# A minibinder against an S-layer family protein

A tyrosine lies on a strand of an S-layer family protein from Nostocales, its aromatic ring neighboured by the leucines of a nearby helix. That surface is our target, and we approach it with a helical minibinder of 64 residues. Every structure and binding outcome here is computed, not measured.

Target sequence: MKQLVSQSLVGMAGATFLVCLSQPLMALVPNNVGVILNSGSTNTIGYRIYVSPKGEANYVDGNGSGKGKLPEKLTNRFFRDLKAAEPLSDLPVKPNCVKSTSFGTTTTVSLGGQQSTDISCPGNAKARRLDNDAIAIAKALKVTNVPNSKGKPLPPQNF

Starting binder: SKKEEVLRIAKIMVEQPEEFERFRQRPKQERMEFLADIEKVLKEGGITREQRENAVLIAFLIAQ

Predicted starting complex, target first:
Amino acid sequence: MKQLVSQSLVGMAGATFLVCLSQPLMALVPNNVGVILNSGSTNTIGYRIYVSPKGEANYVDGNGSGKGKLPEKLTNRFFRDLKAAEPLSDLPVKPNCVKSTSFGTTTTVSLGGQQSTDISCPGNAKARRLDNDAIAIAKALKVTNVPNSKGKPLPPQNF
Amino acid sequence: SKKEEVLRIAKIMVEQPEEFERFRQRPKQERMEFLADIEKVLKEGGITREQRENAVLIAFLIAQ
């Protein structure tokens, strides 16, 4: 799979980003683990969620970190939708995706070393289903974009 | 300190996957003890975001 890098020369879209290419953490992630990555924005802290096929999840967000167990139906749907959407990097992005300058975020999902386009701007039904799955998973874990409180240590976590 | 050592080891495992693979071959009790150490560090807090991300990933992988 060619990495689709929309060079700075384009500048016309939040098209393909280098997020996956610059993340050494992905090298350690097993091929059967799903990853949800939210970029955050100028004013909000992003988050990262690791999901196993058994529905076990660990996350880091603006409140710190934690873990949880996802409903089996949601877990199975997420992995089914991931496989159905491969190659993830080819998912189309909606051409008129409007986002807040200060609060707009991107969301990608990954499986087996493949990282999707920004599914929060879904260009087809497959991308939309993955976006819905990512939202449902974050909601189940109570993971959100937390306001950016620069310079402060993260609070103790629920581990 | 133990907290600093746990975070250093977690960083090594993330940066050198062969070190994590070697760790996976250790006895289950030893692996679960390190998981408990990581979870204590995560609960205590006062670490950088990068340190937390490393620790969370390693904790997830050990628990698999």

The tyrosine is the target's Tyr50. In the starting model, the binder's fourth helix rests Leu57 and Phe60 against it, while the binder's Arg52, Glu53 and Val56 gather around target Val60. The second helix meets target Leu28, and binder Glu39, in the third, forms a salt bridge with target Lys67. Each round alters the best design so far and is judged against it.

## The third helix and the start of the fourth

Q: We change leucine 42 to tyrosine in the third helix, where the leucine rests against target Phe159. How does this variant bind compared with the starting design?

A: It is predicted to bind far more weakly. The model cannot place it reliably, so we have no new contacts to read. Perhaps a longer, rigid ring with a polar tip does not fit where leucine did. We keep leucine.

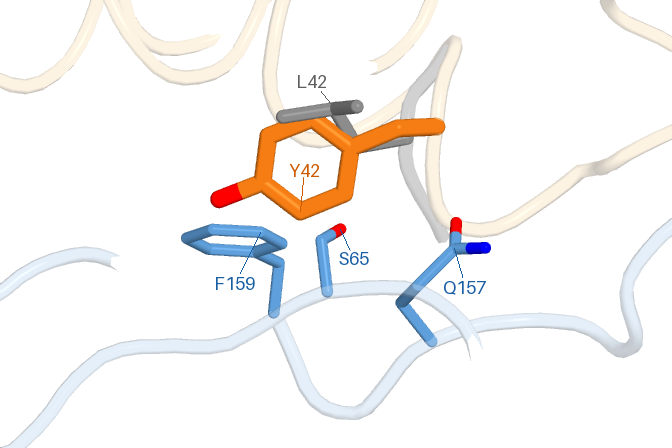
Leucine 42 to tyrosine, laid onto the earlier pose, with the old side chain in gray, the new one in orange, and target Ser65, Gln157 and Phe159 in blue. Throughout, dashed lines are the polar contacts of just the one model drawn; only those that persist from model to model count as bonds in the text.

Q: Now take arginine 49 to glycine together with arginine 52 to serine, both in the fourth helix. The first hydrogen-bonds to the backbone of target Gly46, and the second lies along target Val60, Gly64 and Ser65. Is the pair affinity-enhancing, affinity-reducing or neutral?

A: Strongly affinity-reducing in the prediction, with no dependable placement. Small residues probably cannot reach what the arginines reached, and glycine may loosen the helix. We cannot divide the blame, and both arginines stay.

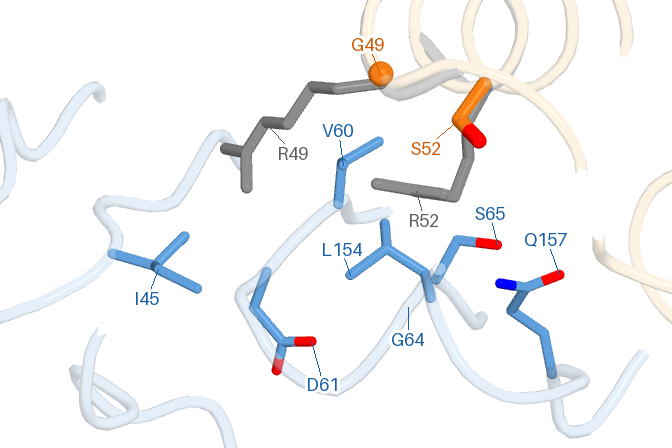
Arginine 49 to glycine and arginine 52 to serine, overlaid on the earlier pose with target Ile45, Val60, Asp61, Gly64, Ser65, Leu154 and Gln157.

## Around the target's helix and neighbouring strands

Q: Methionine 13 to phenylalanine alters a first-helix residue that only grazes target Leu28. Does it hurt or help?

A: It hurts predicted binding badly, so methionine stays. The phenylalanine also just grazes that leucine, but the binder shifts on the target. A stiff ring replacing a flexible chain may disturb how the binder's helices fit together.

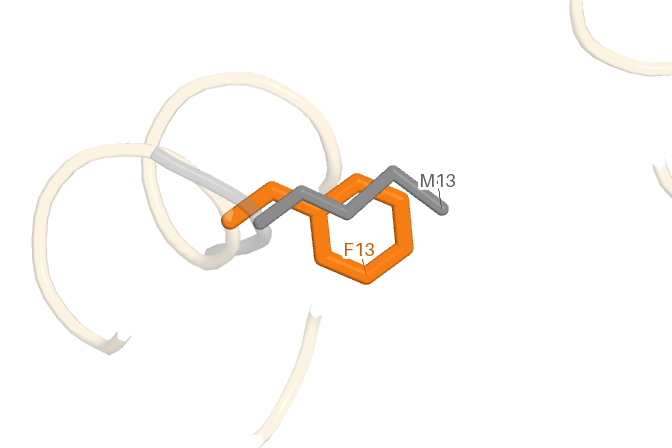
Methionine 13 to phenylalanine, with no target residue near enough to draw.

Q: Consider asparagine 54 to histidine, at a fourth-helix position with no lasting target contact. Would that be a gain or a loss?

A: A predicted gain, and this becomes the best design so far. The histidine brushes target Leu25, the pose moves, and binder Glu53 acquires a salt bridge with target Arg48. The benefit may owe more to that charge pair than to the histidine's own light touch.

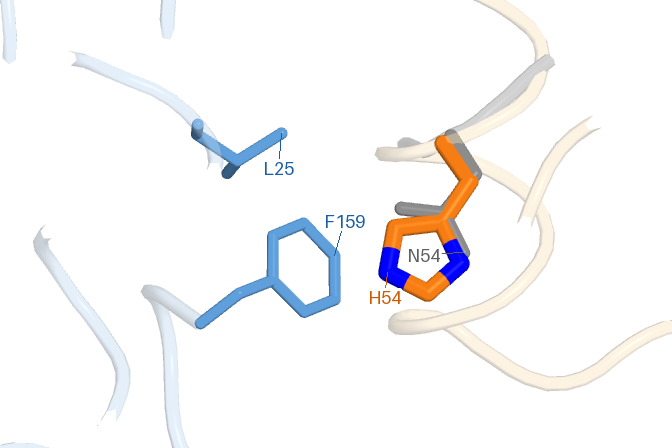
Asparagine 54 to histidine, with target Leu25 and Phe159.

Q: With binder His54 in place, we try valine 56 to tyrosine. This fourth-helix valine now sits against target Tyr50, Asn58 and Val60. What is the likely effect?

A: A large loss in predicted binding, with no trustworthy bound arrangement. Valine is compact, and a tyrosine here plausibly holds the helix away from the target's strands. Valine remains.

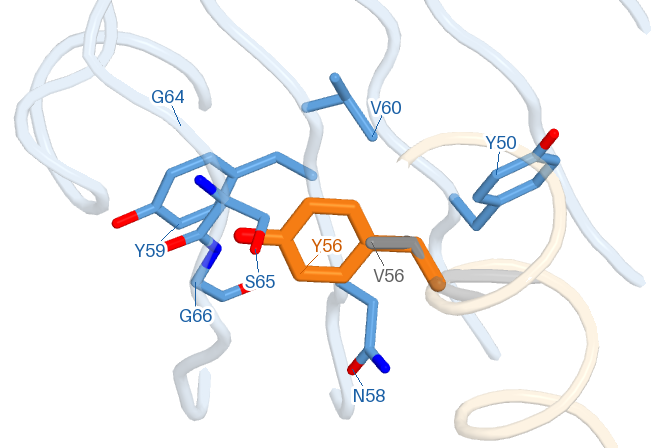
Valine 56 to tyrosine, placed on the earlier pose with target Tyr50, Asn58, Tyr59, Val60, Gly64, Ser65 and Gly66.

Q: Phenylalanine 20 to tyrosine adds a hydroxyl to a second-helix ring that leans on target Leu28. Does that do anything to binding at all?

A: Yes, it weakens the modelled binding, and we set the variant aside. The tyrosine leans on the same leucine, so the contacts do not explain the difference.

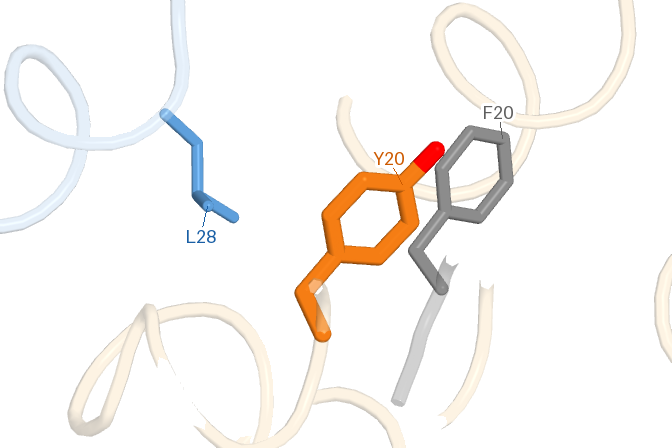
Phenylalanine 20 to tyrosine, beside target Leu28.

Q: Methionine 13 to phenylalanine comes up again, now in the binder carrying His54. The methionine still only skims target Leu28. How does the variant compare with the best design so far?

A: It is again expected to bind far more weakly, and is dropped. The contact stays marginal and the pose shifts. Seeing this in both backgrounds suggests that the ring itself is poorly accommodated.

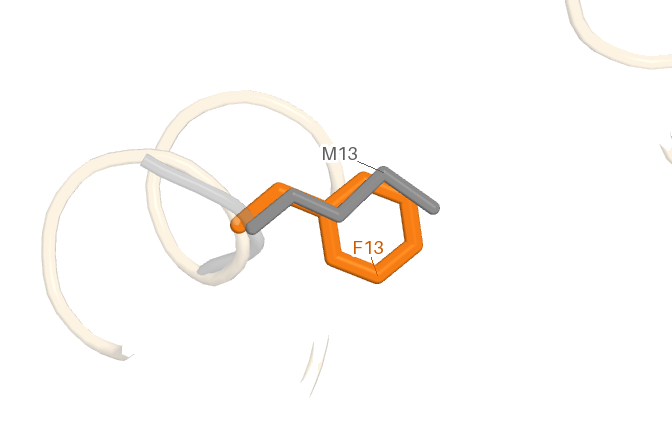
Methionine 13 to phenylalanine, with no target residue within drawing distance.

Q: Alanine 59 to isoleucine enlarges a fourth-helix residue that lightly touches target Asn58. Would you class it as enhancing, reducing or neutral for affinity?

A: Affinity-reducing, as computed. Isoleucine touches that asparagine just as lightly, although binder Glu53 gains a contact with target Leu25. The extra bulk seems to buy little, and isoleucine's branched side chain may suit the helix less well. We retain alanine.

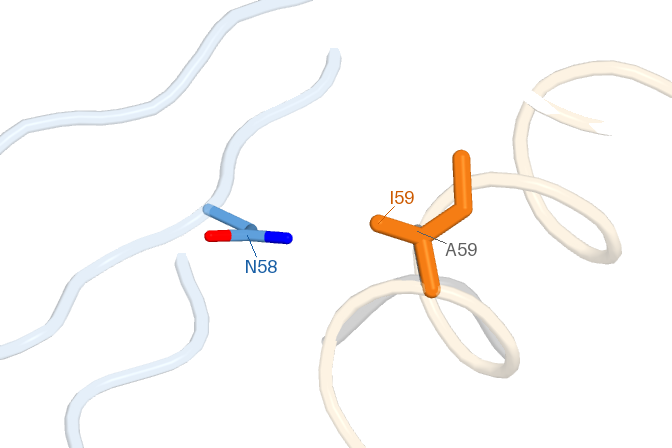
Alanine 59 to isoleucine, beside target Asn58.

## The salt bridge to target Arg48 and the binder's periphery

Q: Next is glutamate 53 to valine. This fourth-helix glutamate pairs with target Arg48 and lies against target Val60. Does the substitution help or hurt?

A: It hurts greatly in the prediction, and no convincing pose emerges. Valine is short and uncharged, so losing the salt bridge is a likely cause. Glutamate stays.

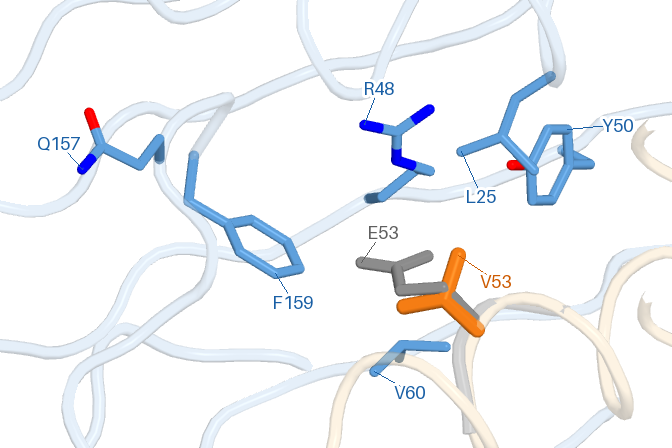
Glutamate 53 to valine, with target Leu25, Arg48, Tyr50, Val60, Gln157 and Phe159.

Q: Arginine 26 to lysine swaps one positive residue for another in a binder loop, where the arginine has no steady hold on the target. Gain or loss?

A: A computed gain, which we carry forward. Lysine has no steady hold either, but the pose adjusts and binder Glu53 now nestles against target Arg48 as well as pairing with its charge. The effect appears indirect, and the contacts do not show how the loop produces it.

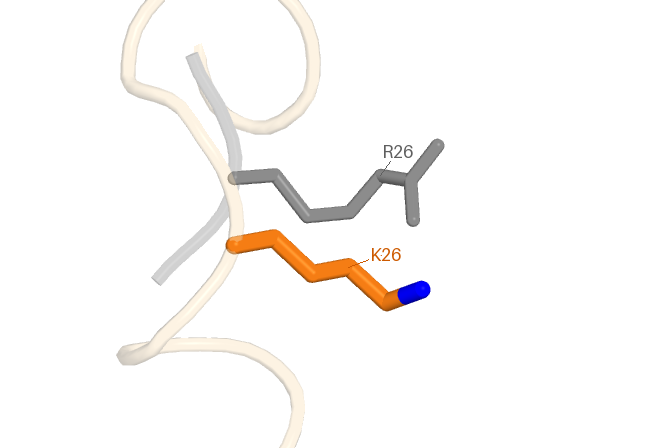
Arginine 26 to lysine, with no target residue close enough to appear.

Q: From that design we take glutamate 53 to histidine. The glutamate lies against target Arg48 and Val60 and forms the salt bridge. What effect should we expect?

A: A large predicted loss, so we keep glutamate. Histidine touches target Arg48, Val60 and Phe159, but the salt bridge is gone. Binder Arg49 also loses its hydrogen bond to target Gly46 and its contact with target Val60. Together with the valine round, this suggests that the position needs negative charge, and that packing cannot replace it.

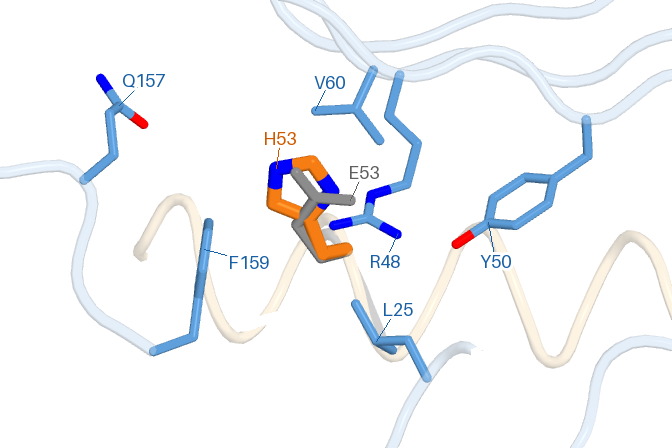
Glutamate 53 to histidine, with target Leu25, Arg48, Tyr50, Val60, Gln157 and Phe159.

Q: Valine 41 to isoleucine lengthens a third-helix residue that makes no consistent target contact. Does binding change at all?

A: Not really: the prediction is about the same, and the best design so far stands. Isoleucine makes no consistent contact either, and the binder presumably absorbs the small addition.

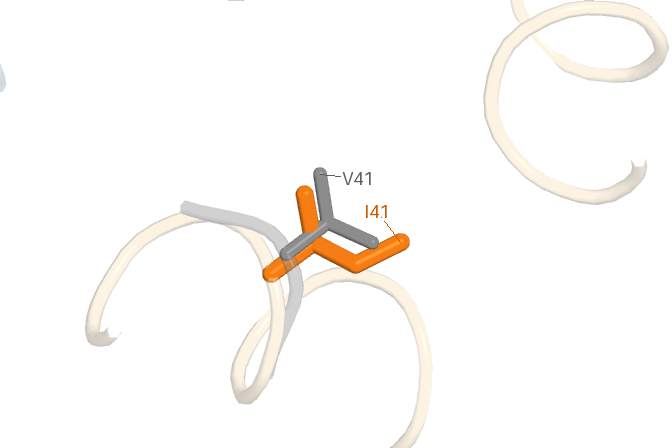
Valine 41 to isoleucine, with no target residue near enough to show.

Q: Now phenylalanine 20 to tyrosine comes with arginine 22 to lysine, both in the second helix. The phenylalanine rests on target Leu28, while the arginine has no regular partner on the target. How does this variant bind compared with the best design so far?

A: More tightly, by prediction, and both substitutions go forward. The tyrosine keeps the leucine contact and the lysine finds no steady partner. Binder Glu53 gains packing against target Phe159 and gives up its packing against target Arg48, though the salt bridge survives.

Recall that this tyrosine alone was unfavorable. It is tempting to credit the new lysine, but the binder has also acquired Lys26 since then, so neither substitution is isolated. The value of a change may depend on its company.

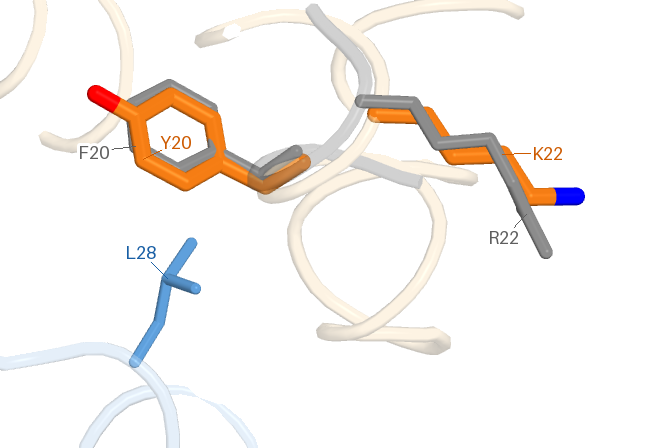
Phenylalanine 20 to tyrosine and arginine 22 to lysine, with target Leu28.

## Along the face of the fourth helix

Q: Take arginine 49 to leucine, where the arginine hydrogen-bonds to the backbone of target Gly46. Is that affinity-enhancing, affinity-reducing or neutral?

A: Sharply affinity-reducing in the model, which finds no reliable complex. Leucine's side chain cannot donate a hydrogen bond, and neither could the earlier glycine supply one, so arginine's long polar reach probably matters. We keep it.

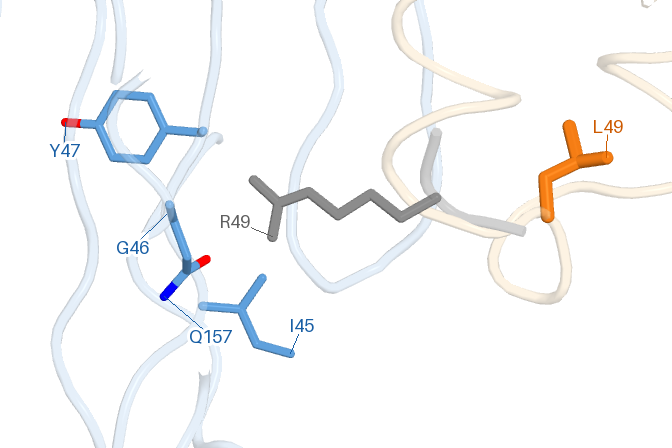
Arginine 49 to leucine, superimposed on the earlier pose with target Ile45, Gly46, Tyr47 and Gln157.

Q: What about leucine 57 to lysine? The leucine sits among target Leu25, Leu28 and Tyr50. Does the change hurt or help?

A: It is predicted to hurt severely, leaving the binder's position uncertain. Burying a charge against such an oily patch would likely cost lysine its surrounding water and offer no opposite charge in return. Leucine stays.

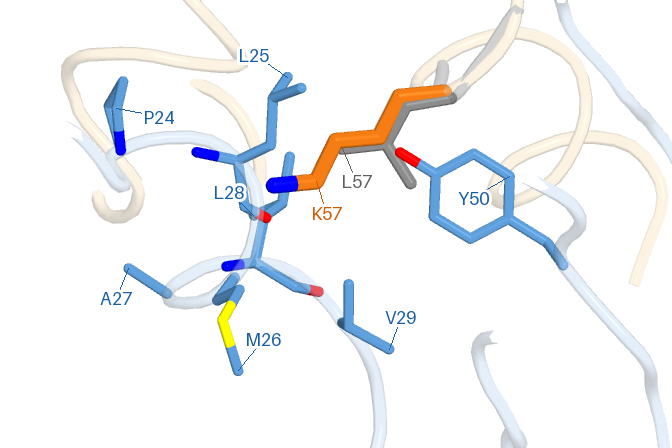
Leucine 57 to lysine, laid onto the earlier pose with target Pro24, Leu25, Met26, Ala27, Leu28, Val29 and Tyr50.

Q: One turn along, leucine 61 to threonine replaces a side chain that covers target Leu28 and Pro30. Would that be a gain or a loss?

A: A large computed loss, and the variant is discarded. Threonine scarcely reaches either residue. Binder Phe60 picks up target Ala57, while binder Glu53 lets go of target Phe159. The shorter, more polar side chain probably leaves this hydrophobic surface poorly covered.

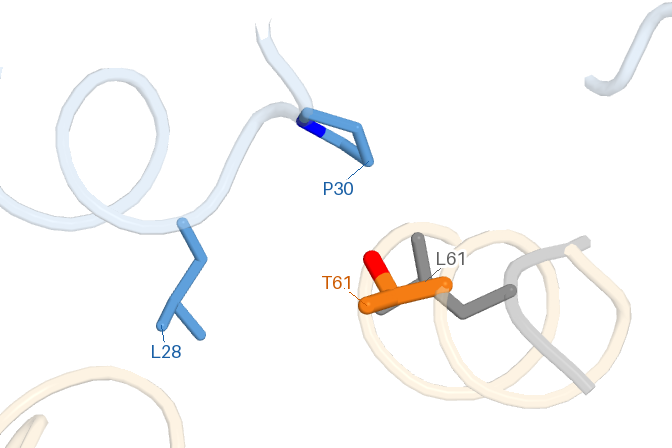
Leucine 61 to threonine, with target Leu28 and Pro30.

Q: Suppose we combine arginine 49 to tyrosine with phenylalanine 60 to tyrosine. The arginine bonds to the backbone of target Gly46, and the phenylalanine nestles among target Val33, Tyr50, Val51, Ser52 and Asn58. What is the likely effect?

A: A steep fall in predicted binding, with no credible pose, so neither is kept. Losing the arginine could be enough, judging from its replacement by leucine. The added hydroxyl may also crowd the phenylalanine's site, but this round cannot tell us.

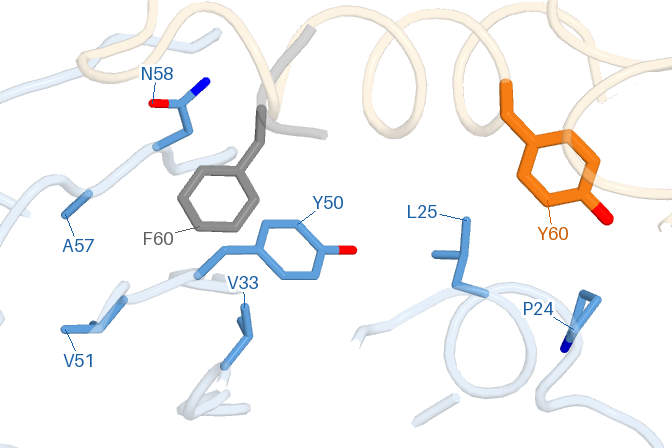
Phenylalanine 60 to tyrosine, overlaid on the earlier pose with target Pro24, Leu25, Val33, Tyr50, Val51, Ala57 and Asn58.

## The whole interface

The best design overall: SKKEEVLRIAKIMVEQPEEYEKFRQKPKQERMEFLADIEKVLKEGGITREQREHAVLIAFLIAQ

It carries phenylalanine 20 to tyrosine, arginine 22 to lysine, arginine 26 to lysine and asparagine 54 to histidine. It is predicted to bind far better than the start, with a confidently modelled interface.

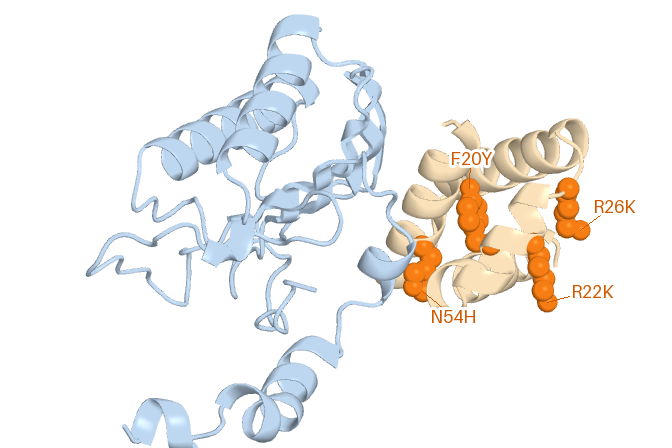
The final complex, with the target in pale blue, the binder in pale orange and the side chains that differ from the start as orange spheres.

So what does this target want? The predictions favor a helix with a closely fitted hydrophobic face. On the binder, that means compact Val56 against the target's strands, Leu57 between the target's helical leucines and Tyr50, and Leu61 over target Leu28 and Pro30. Binder Phe60 adds an aromatic ring beside target Tyr50, though it is never varied alone.

They also favor polar anchors near the start of that helix: binder Arg49 reaching the backbone of target Gly46, and negatively charged Glu53 facing target Arg48. In the final model, binder Arg52 hydrogen-bonds to target Ser65, binder Glu39 pairs with target Lys67, and binder Val14 and Tyr20 meet target Leu25 and Leu28, respectively.

The predictions disfavor the bulkier replacements tried at binder positions 13, 42, 56 and 59, a positive charge at 57, a small polar residue at 61, and giving up the arginine at 49 or the glutamate at 53. They favor keeping that central face intact and making modest substitutions around it, each judged in the design that carries it.